# Side-chain edits in a minibinder for ApaG

Target, protein ApaG: MINAPRVCVQIQSFYVESQSEPDEERFVFAYTVTVRNLGRHEVQLLGRYWLITNGNGRQTEVQGEGVVGEQPIIEPGGEFQYTSGAVMETPLGTMEGHYHMVDHQSKAFQVPIPVFRLAIPSLIH

Starting binder: SEEEEQKILMELFLLLLKLYIENARKKGKKPAHLPLGKISNKNSGESFEERKEKLKKQIEEVLKQ

Computed backbone of the complex, before any changes:
């Protein structure tokens, strides 16, 4: 228990109005992910899986090795932060998924990415 | 400062995102998801300059398309 990896994921998203074209059903969002290692040993991010659901229910899966061309090693108490973009055909949608990681003994584990909403400002209360 | 460095990286990221969207439209493709990154100075051996240069190279690569 004490030696188990403890990794938490925090998401902040925002609408990129300057690159969006609602009349063409193009809604651009950016999201910043912060991955924090709360455990006592290093971990390494190897890959990610995303499930993206738009406002009409259409789902897209995105899977790949690393993030931004990297497989970062996150030291105990450290964090890794990156920003990416999503282009939606609806003004509202969600993202969720998980990261694939290994601990300091090369044991594989997954870190869930809790579902979060992408929405234009007029839909946020 | 760290805040100023993050602003610079964000501006480069937004430019890259713009160019990616424009490039996909020129090819008649509908862009979906672009996992681009801005890396925190807290957790990697990469300096601000290295991350900035990486983004500039990604921008150059998109401009060649």
């Amino acid at each position: 228990m004490i030696n188990a990896p403890r990794v938490c994921v925090q998401i902040q998203s925002f609408y990129v109005e300057s690159q969006s074209e609602p009349d063409e059903e193009r809604f651009v969002f950016a999201y910043t992910v912060t991955v924090r290692n709360l455990g006592r040993h290093e971990v390494q991010l190897l890959g990610r899986y995303w499930l993206i659901t738009n406002g009409n229910g259409r789902q897209t899966e995105v899977q790949g090795e690393g993030v931004v061309g990297e497989q970062p090693i996150i030291e105990p108490g450290g964090e890794f932060q990156y920003t990416s973009g999503a282009v939606m055909e609806t003004p509202l949608g969600t993202m969720e998924g998980h990261y694939h990681m290994v601990d300091h003994q090369s044991k594989a584990f997954q870190v869930p990415i809790p579902v979060f909403r992408l929405a234009i400002p007029s839909l946020i209360h | 400062s760290e805040e100023e460095e993050q602003k610079i990286l964000m501006e480069l990221f937004l430019l890259l995102l713009k160019l990616y969207i424009e490039n996909a439209r020129k090819k008649g493709k509908k862009p979906a998801h672009l996992p681009l990154g801005k890396i925190s100075n807290k957790n990697s051996g990469e300096s601000f300059e290295e991350r900035k240069e990486k983004l500039k190279k990604q921008i150059e690569e998109v401009l060649k398309q």

All structures and binding outcomes here are computer predictions, not measurements.

Round 1. Q: Binder Leu17, in the first helix, rests against target Gln19 and Val28. What does L17M do? A: It is predicted to be neutral, so leucine stays. Methionine only grazes target Val16, Gln19, Val28, Phe29 and Gly85, apparently trading a snug fit for a wider reach.

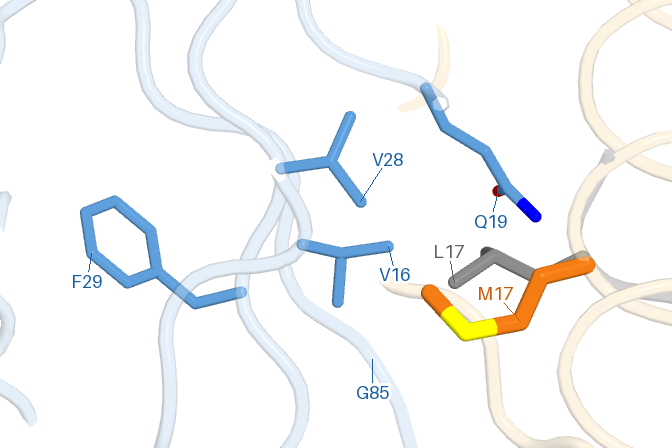
L17M, with the old side chain gray, the new one orange, and target Val16, Gln19, Val28, Phe29 and Gly85 blue. Dashes in these pictures mark polar contacts in a single prediction; some don't hold up in repeat predictions, and the text doesn't count them.

Round 2. Q: How does L17F fare, putting a ring where binder Leu17 meets target Gln19 and Val28? A: It underperforms the start in silico. Its pose is uncertain, but a rigid ring may fit here less readily than leucine or methionine.

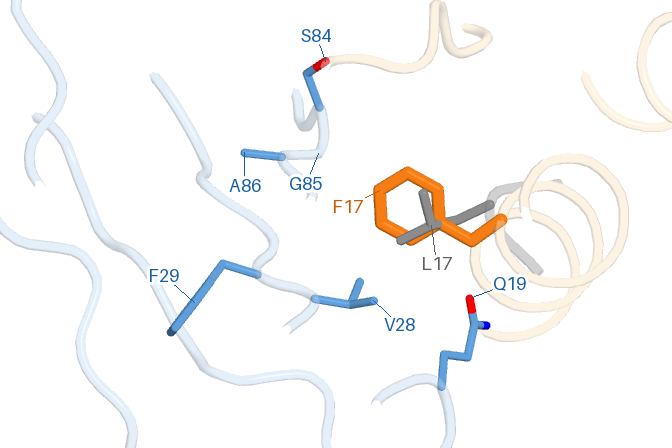
L17F near target Gln19, Val28, Phe29 and Gly85.

Round 3. Q: Binder loop residue Asn43 touches target Glu79 and Phe80 and hydrogen-bonds to the Glu79 backbone. What follows from N43Y? A: The edit is expected neither to help nor to hurt, and is dropped. Tyrosine cannot be placed reliably, so whether it replaces those contacts is unknown.

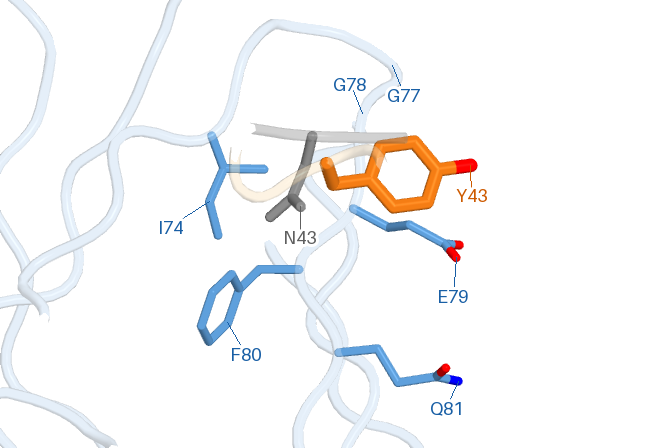
N43Y laid onto the earlier pose, beside target Glu79, Phe80 and Gln81.

Round 4. Q: Binder Leu17 contacts target Gln19 and Val28. In the binder's loop, Ala32 makes a backbone hydrogen bond with target Val87, and Gly37 skims target Val68 and Thr83. What about L17V+A32F+G37N? A: This variant is expected to be a weaker binder than the start. With simultaneous edits and no dependable structure, none can be singled out.

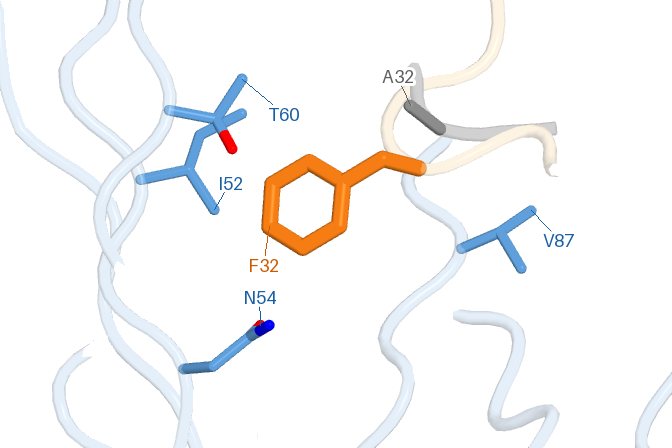
A32F near target Ile52, Asn54, Thr60 and Val87.

Round 5. Q: Arg25, in the binder's first helix, lies against target Arg26, another positive residue. Does R25Q matter? A: The predicted effect is neutral, and arginine remains. Glutamine's placement is unresolved, but the like-charge pairing seems not to limit this design much.

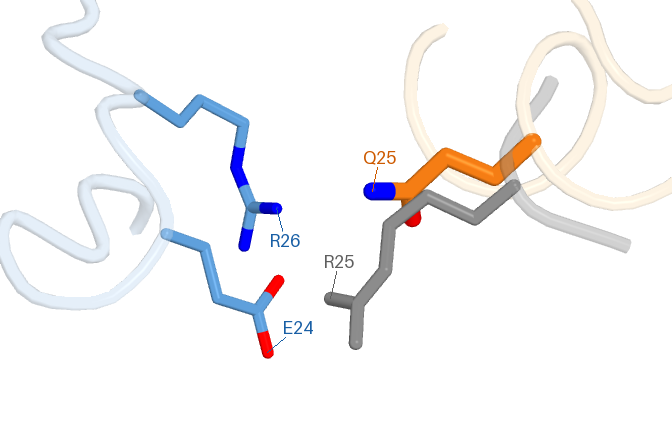
R25Q beside target Glu24 and Arg26.

Round 6. Q: The backbone of binder loop residue Leu36 hydrogen-bonds to target Ser84. How does L36I compare? A: It outperforms the start in silico and becomes the best design so far. Isoleucine makes the same bond, so the contacts do not explain the gain. Its β-branched side chain may favor an extended backbone alongside the target's strand.

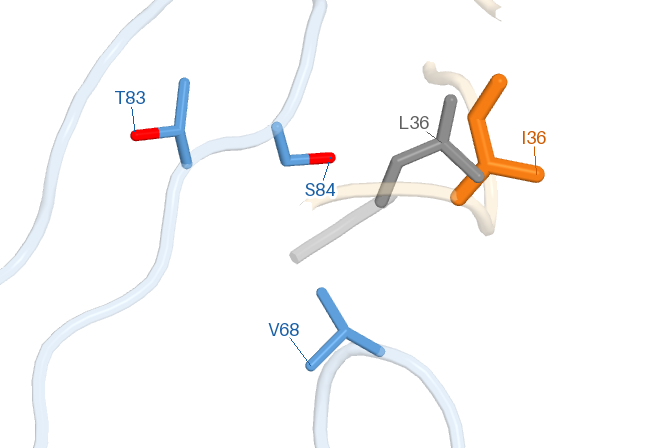
L36I with target Val68, Thr83 and Ser84.

Round 7. Q: Ile21, in the binder's first helix, sits on target Val28 and Val87. What is the effect of I21W? A: It is predicted to be deleterious and is set aside. No trustworthy pose emerges, though tryptophan may be too bulky for this hydrophobic patch.

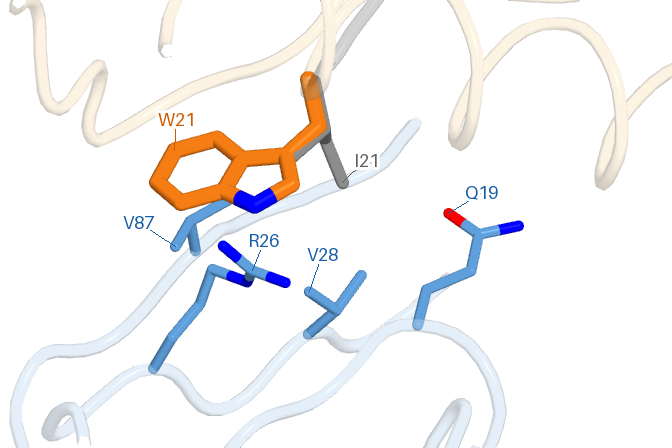
I21W near target Gln19, Arg26, Val28 and Val87.

Round 8. Q: Binder loop residue Lys38 leans on target Thr83, and their backbones are hydrogen-bonded. What happens with K38F? A: The variant is expected to be a much stronger binder and is carried forward. Phenylalanine keeps both interactions. Binder Leu34 and Ser40 gain contact with target Val87 and Tyr82, respectively, while binder Leu14 and Lys18 lose backbone bonds to target Gln19. A nonpolar side chain may seat the loop better along the strand.

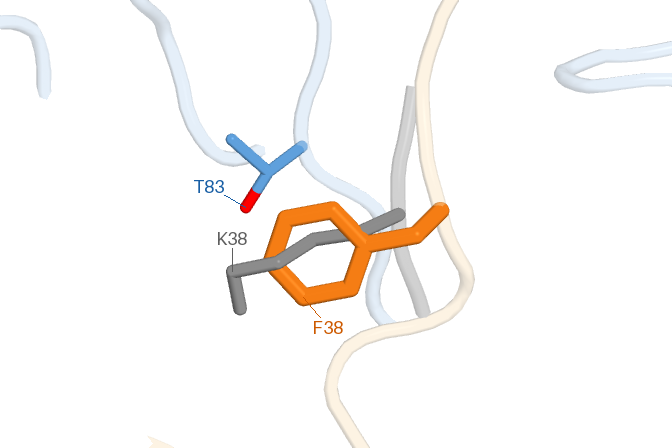
K38F beside target Thr83.

Round 9. Q: In the binder's loop, Ala32 touches target Thr60 and bonds to target Val87, Ile36 bonds to target Ser84, and Asn41 bonds to the backbone of target Glu79 and Gln81 while touching Phe80 and Gln81. How does A32M+I36L+N41Y fare? A: It underperforms the best design so far in silico. Binder Met32 loses target Thr60, Leu36 adds target Gly85, and Tyr41 retains only contact with target Gln81. Losing asparagine's hydrogen bonds and reversing round 6 could both contribute.

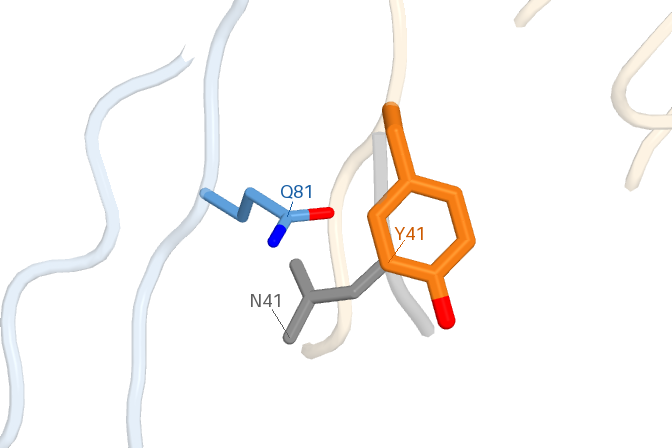
N41Y beside target Gln81, with the old binder laid onto the new pose.

Round 10. Q: Phe13, in the binder's first helix, covers target Thr83 and Ser84. What does F13L do? A: It is expected to hurt greatly, so phenylalanine stays. Leucine reaches only Thr83, and binder Ile21 and Ser40 lose target Val28 and Tyr82, respectively. The cost may reflect how leucine shifts the surrounding interface, more than size alone.

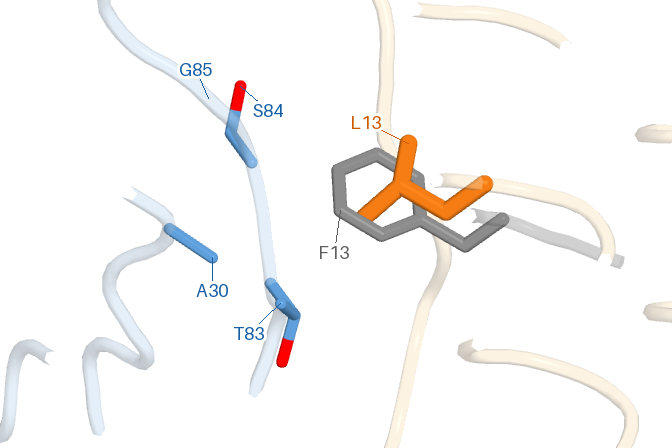
F13L with target Ala30, Thr83, Ser84 and Gly85.

Round 11. Q: Binder loop residue Gly37 lightly brushes target Val68, Thr83 and Ser84. What comes of G37V? A: The edit is predicted to be strongly deleterious and is dropped. Valine gains a backbone bond with target Thr83, but binder Ser40 loses a hydrogen bond to that residue and its contact with target Tyr82. The loop may need glycine's small size or backbone freedom.

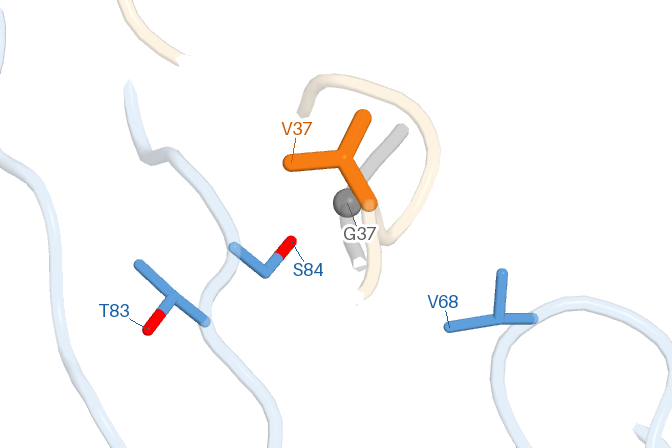
G37V near target Val68, Thr83 and Ser84.

Round 12. Q: Binder loop residue Glu46 lies close to target Glu70, which is also negative. How does E46Y compare? A: It is expected to help and joins the best design so far. Tyrosine rests against Glu70 and hydrogen-bonds to it, plausibly turning repulsion into attraction. Binder Leu17 also reaches target Val16, and binder Ser44 reaches target Phe80.

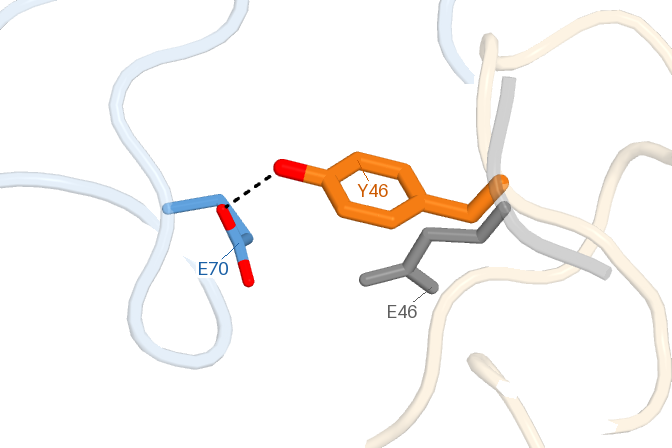
E46Y beside target Glu70.

Round 13. Q: The binder's loop hydrogen-bonds through Ile36 to target Ser84, through Ser40 to target Gln81 and Thr83, and through Asn41 to target Glu79 and Gln81. What about I36K+S40A+N41T? A: A much weaker binder is expected, and none of the edits is kept. The backbone bonds from binder positions 36 and 40 survive, but the side-chain bonds from 40 and 41 vanish. That loss is a likely cause, though the lysine's effect cannot be separated from it.

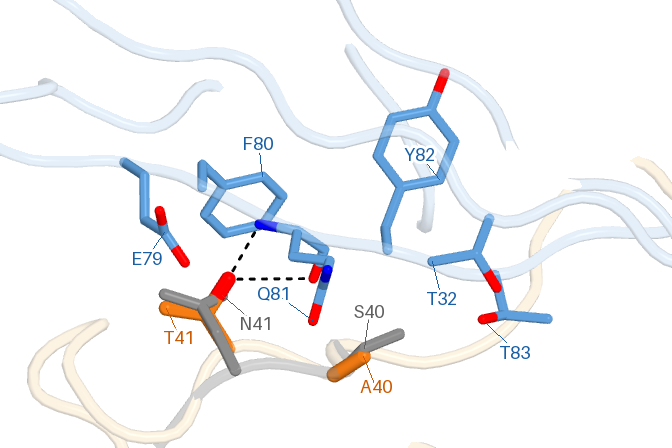
S40A+N41T with target Glu79, Phe80, Gln81, Tyr82 and Thr83.

Round 14. Q: Binder Leu17 touches target Val16 and Val28, binder Ile21 touches target Arg26 and Val28, and binder Phe38 pairs with target Thr83. What does L17M+I21L+F38M do? A: It outperforms the best design so far in silico and replaces it. On the binder, Met17 adds target Gln19, Leu21 keeps only target Val28, and Met38 preserves the pairing. Binder Leu14 and Lys18 regain their bonds to target Gln19, and binder Arg25 gains a salt bridge with target Glu21, although binder Asn41 loses some contacts. The helix may settle better, but no single edit can be credited, and L17M alone is neutral in round 1.

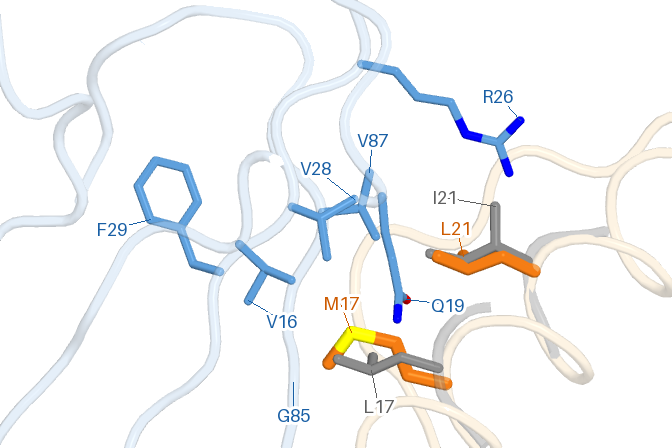
L17M+I21L near target Val16, Gln19, Arg26, Val28 and Val87.

Round 15. Q: Binder loop residue Ile39 lies against target Glu70 and Phe80. What follows from I39H? A: It is expected to hurt, so isoleucine remains. Histidine keeps both contacts, reaches target Val68 and hydrogen-bonds to Glu70, but binder Met17, Leu34 and Ser44 lose interactions with target Gln19, Val87 and Gln81, respectively. The new bond may not repay those losses or the cost of burying a polar ring.

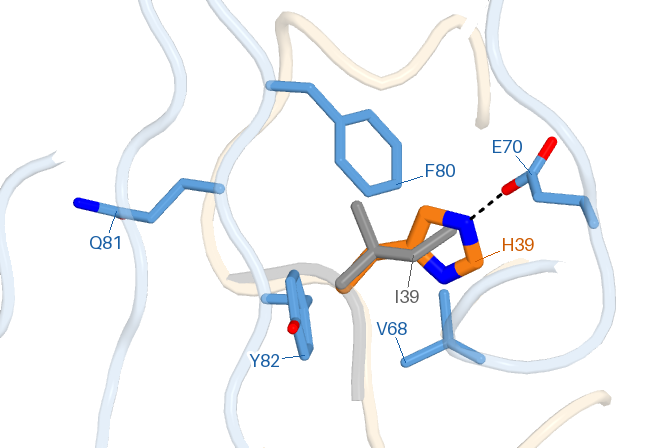
I39H with target Val68, Glu70 and Phe80.

Round 16. Q: Binder Phe13 still rests on target Thr83 and Ser84. How does F13N fare? A: It is predicted to be neutral and is not adopted. Asparagine scarcely reaches Thr83, and binder Met17 loses its packing, while binder Leu21 gains target Arg26 and Val87. The contacts do not explain why asparagine is tolerated when leucine, in an earlier background, is so costly.

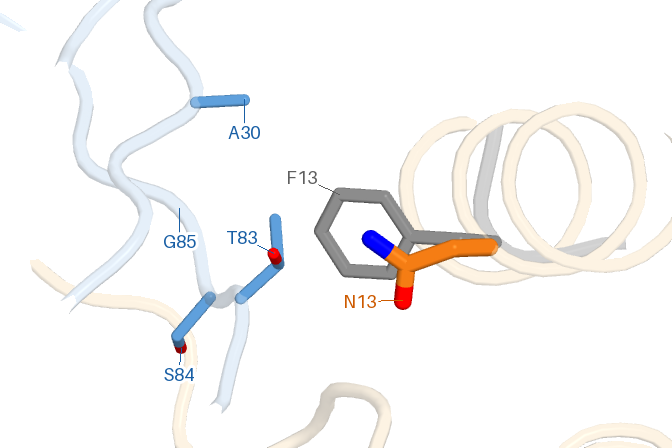
F13N near target Ala30, Thr83, Ser84 and Gly85.

The overall best design comes from round 14. It differs from the start by L17M+I21L+L36I+K38M+E46Y and far outperforms it in silico, with a confidently predicted interface.

Final binder: SEEEEQKILMELFLLLMKLYLENARKKGKKPAHLPIGMISNKNSGYSFEERKEKLKKQIEEVLKQ

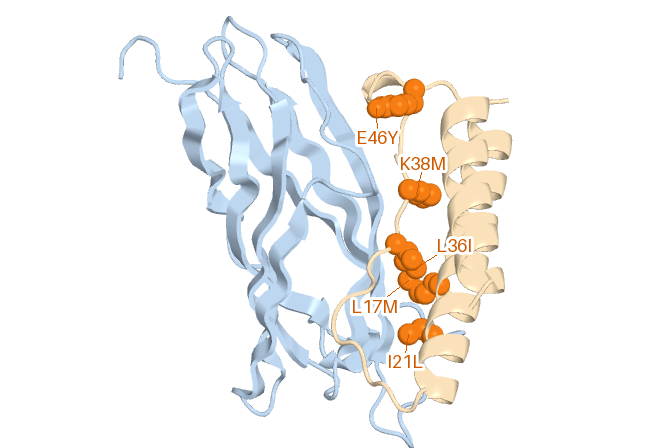
The final complex, with the target pale blue, the binder pale orange, and side chains that differ from the start as orange spheres.

The predictions favor a binder loop that runs along target residues 79 to 87, held by backbone hydrogen bonds from binder positions 32, 34, 36, 38 and 40, with binder His33 against target Tyr31, Ile52 and Val62. Within that loop they favor isoleucine at 36 and 39, glycine at 37, and nonpolar phenylalanine or methionine at 38. The hydrogen-bonding binder residues Ser40 and Asn41 appear worth keeping, though they are changed only in combinations. Target Glu70 is better matched by tyrosine than glutamate at binder position 46, alongside a salt bridge from binder Lys54.

On the binder's first helix, the predictions favor medium-sized nonpolar side chains at 17 and 21, facing target Val28 and its neighbors. Phenylalanine suits binder position 13, though asparagine is tolerated. The binder edits they advise against are leucine at 13, large rings at 17 or 21, valine at 37 and histidine at 39.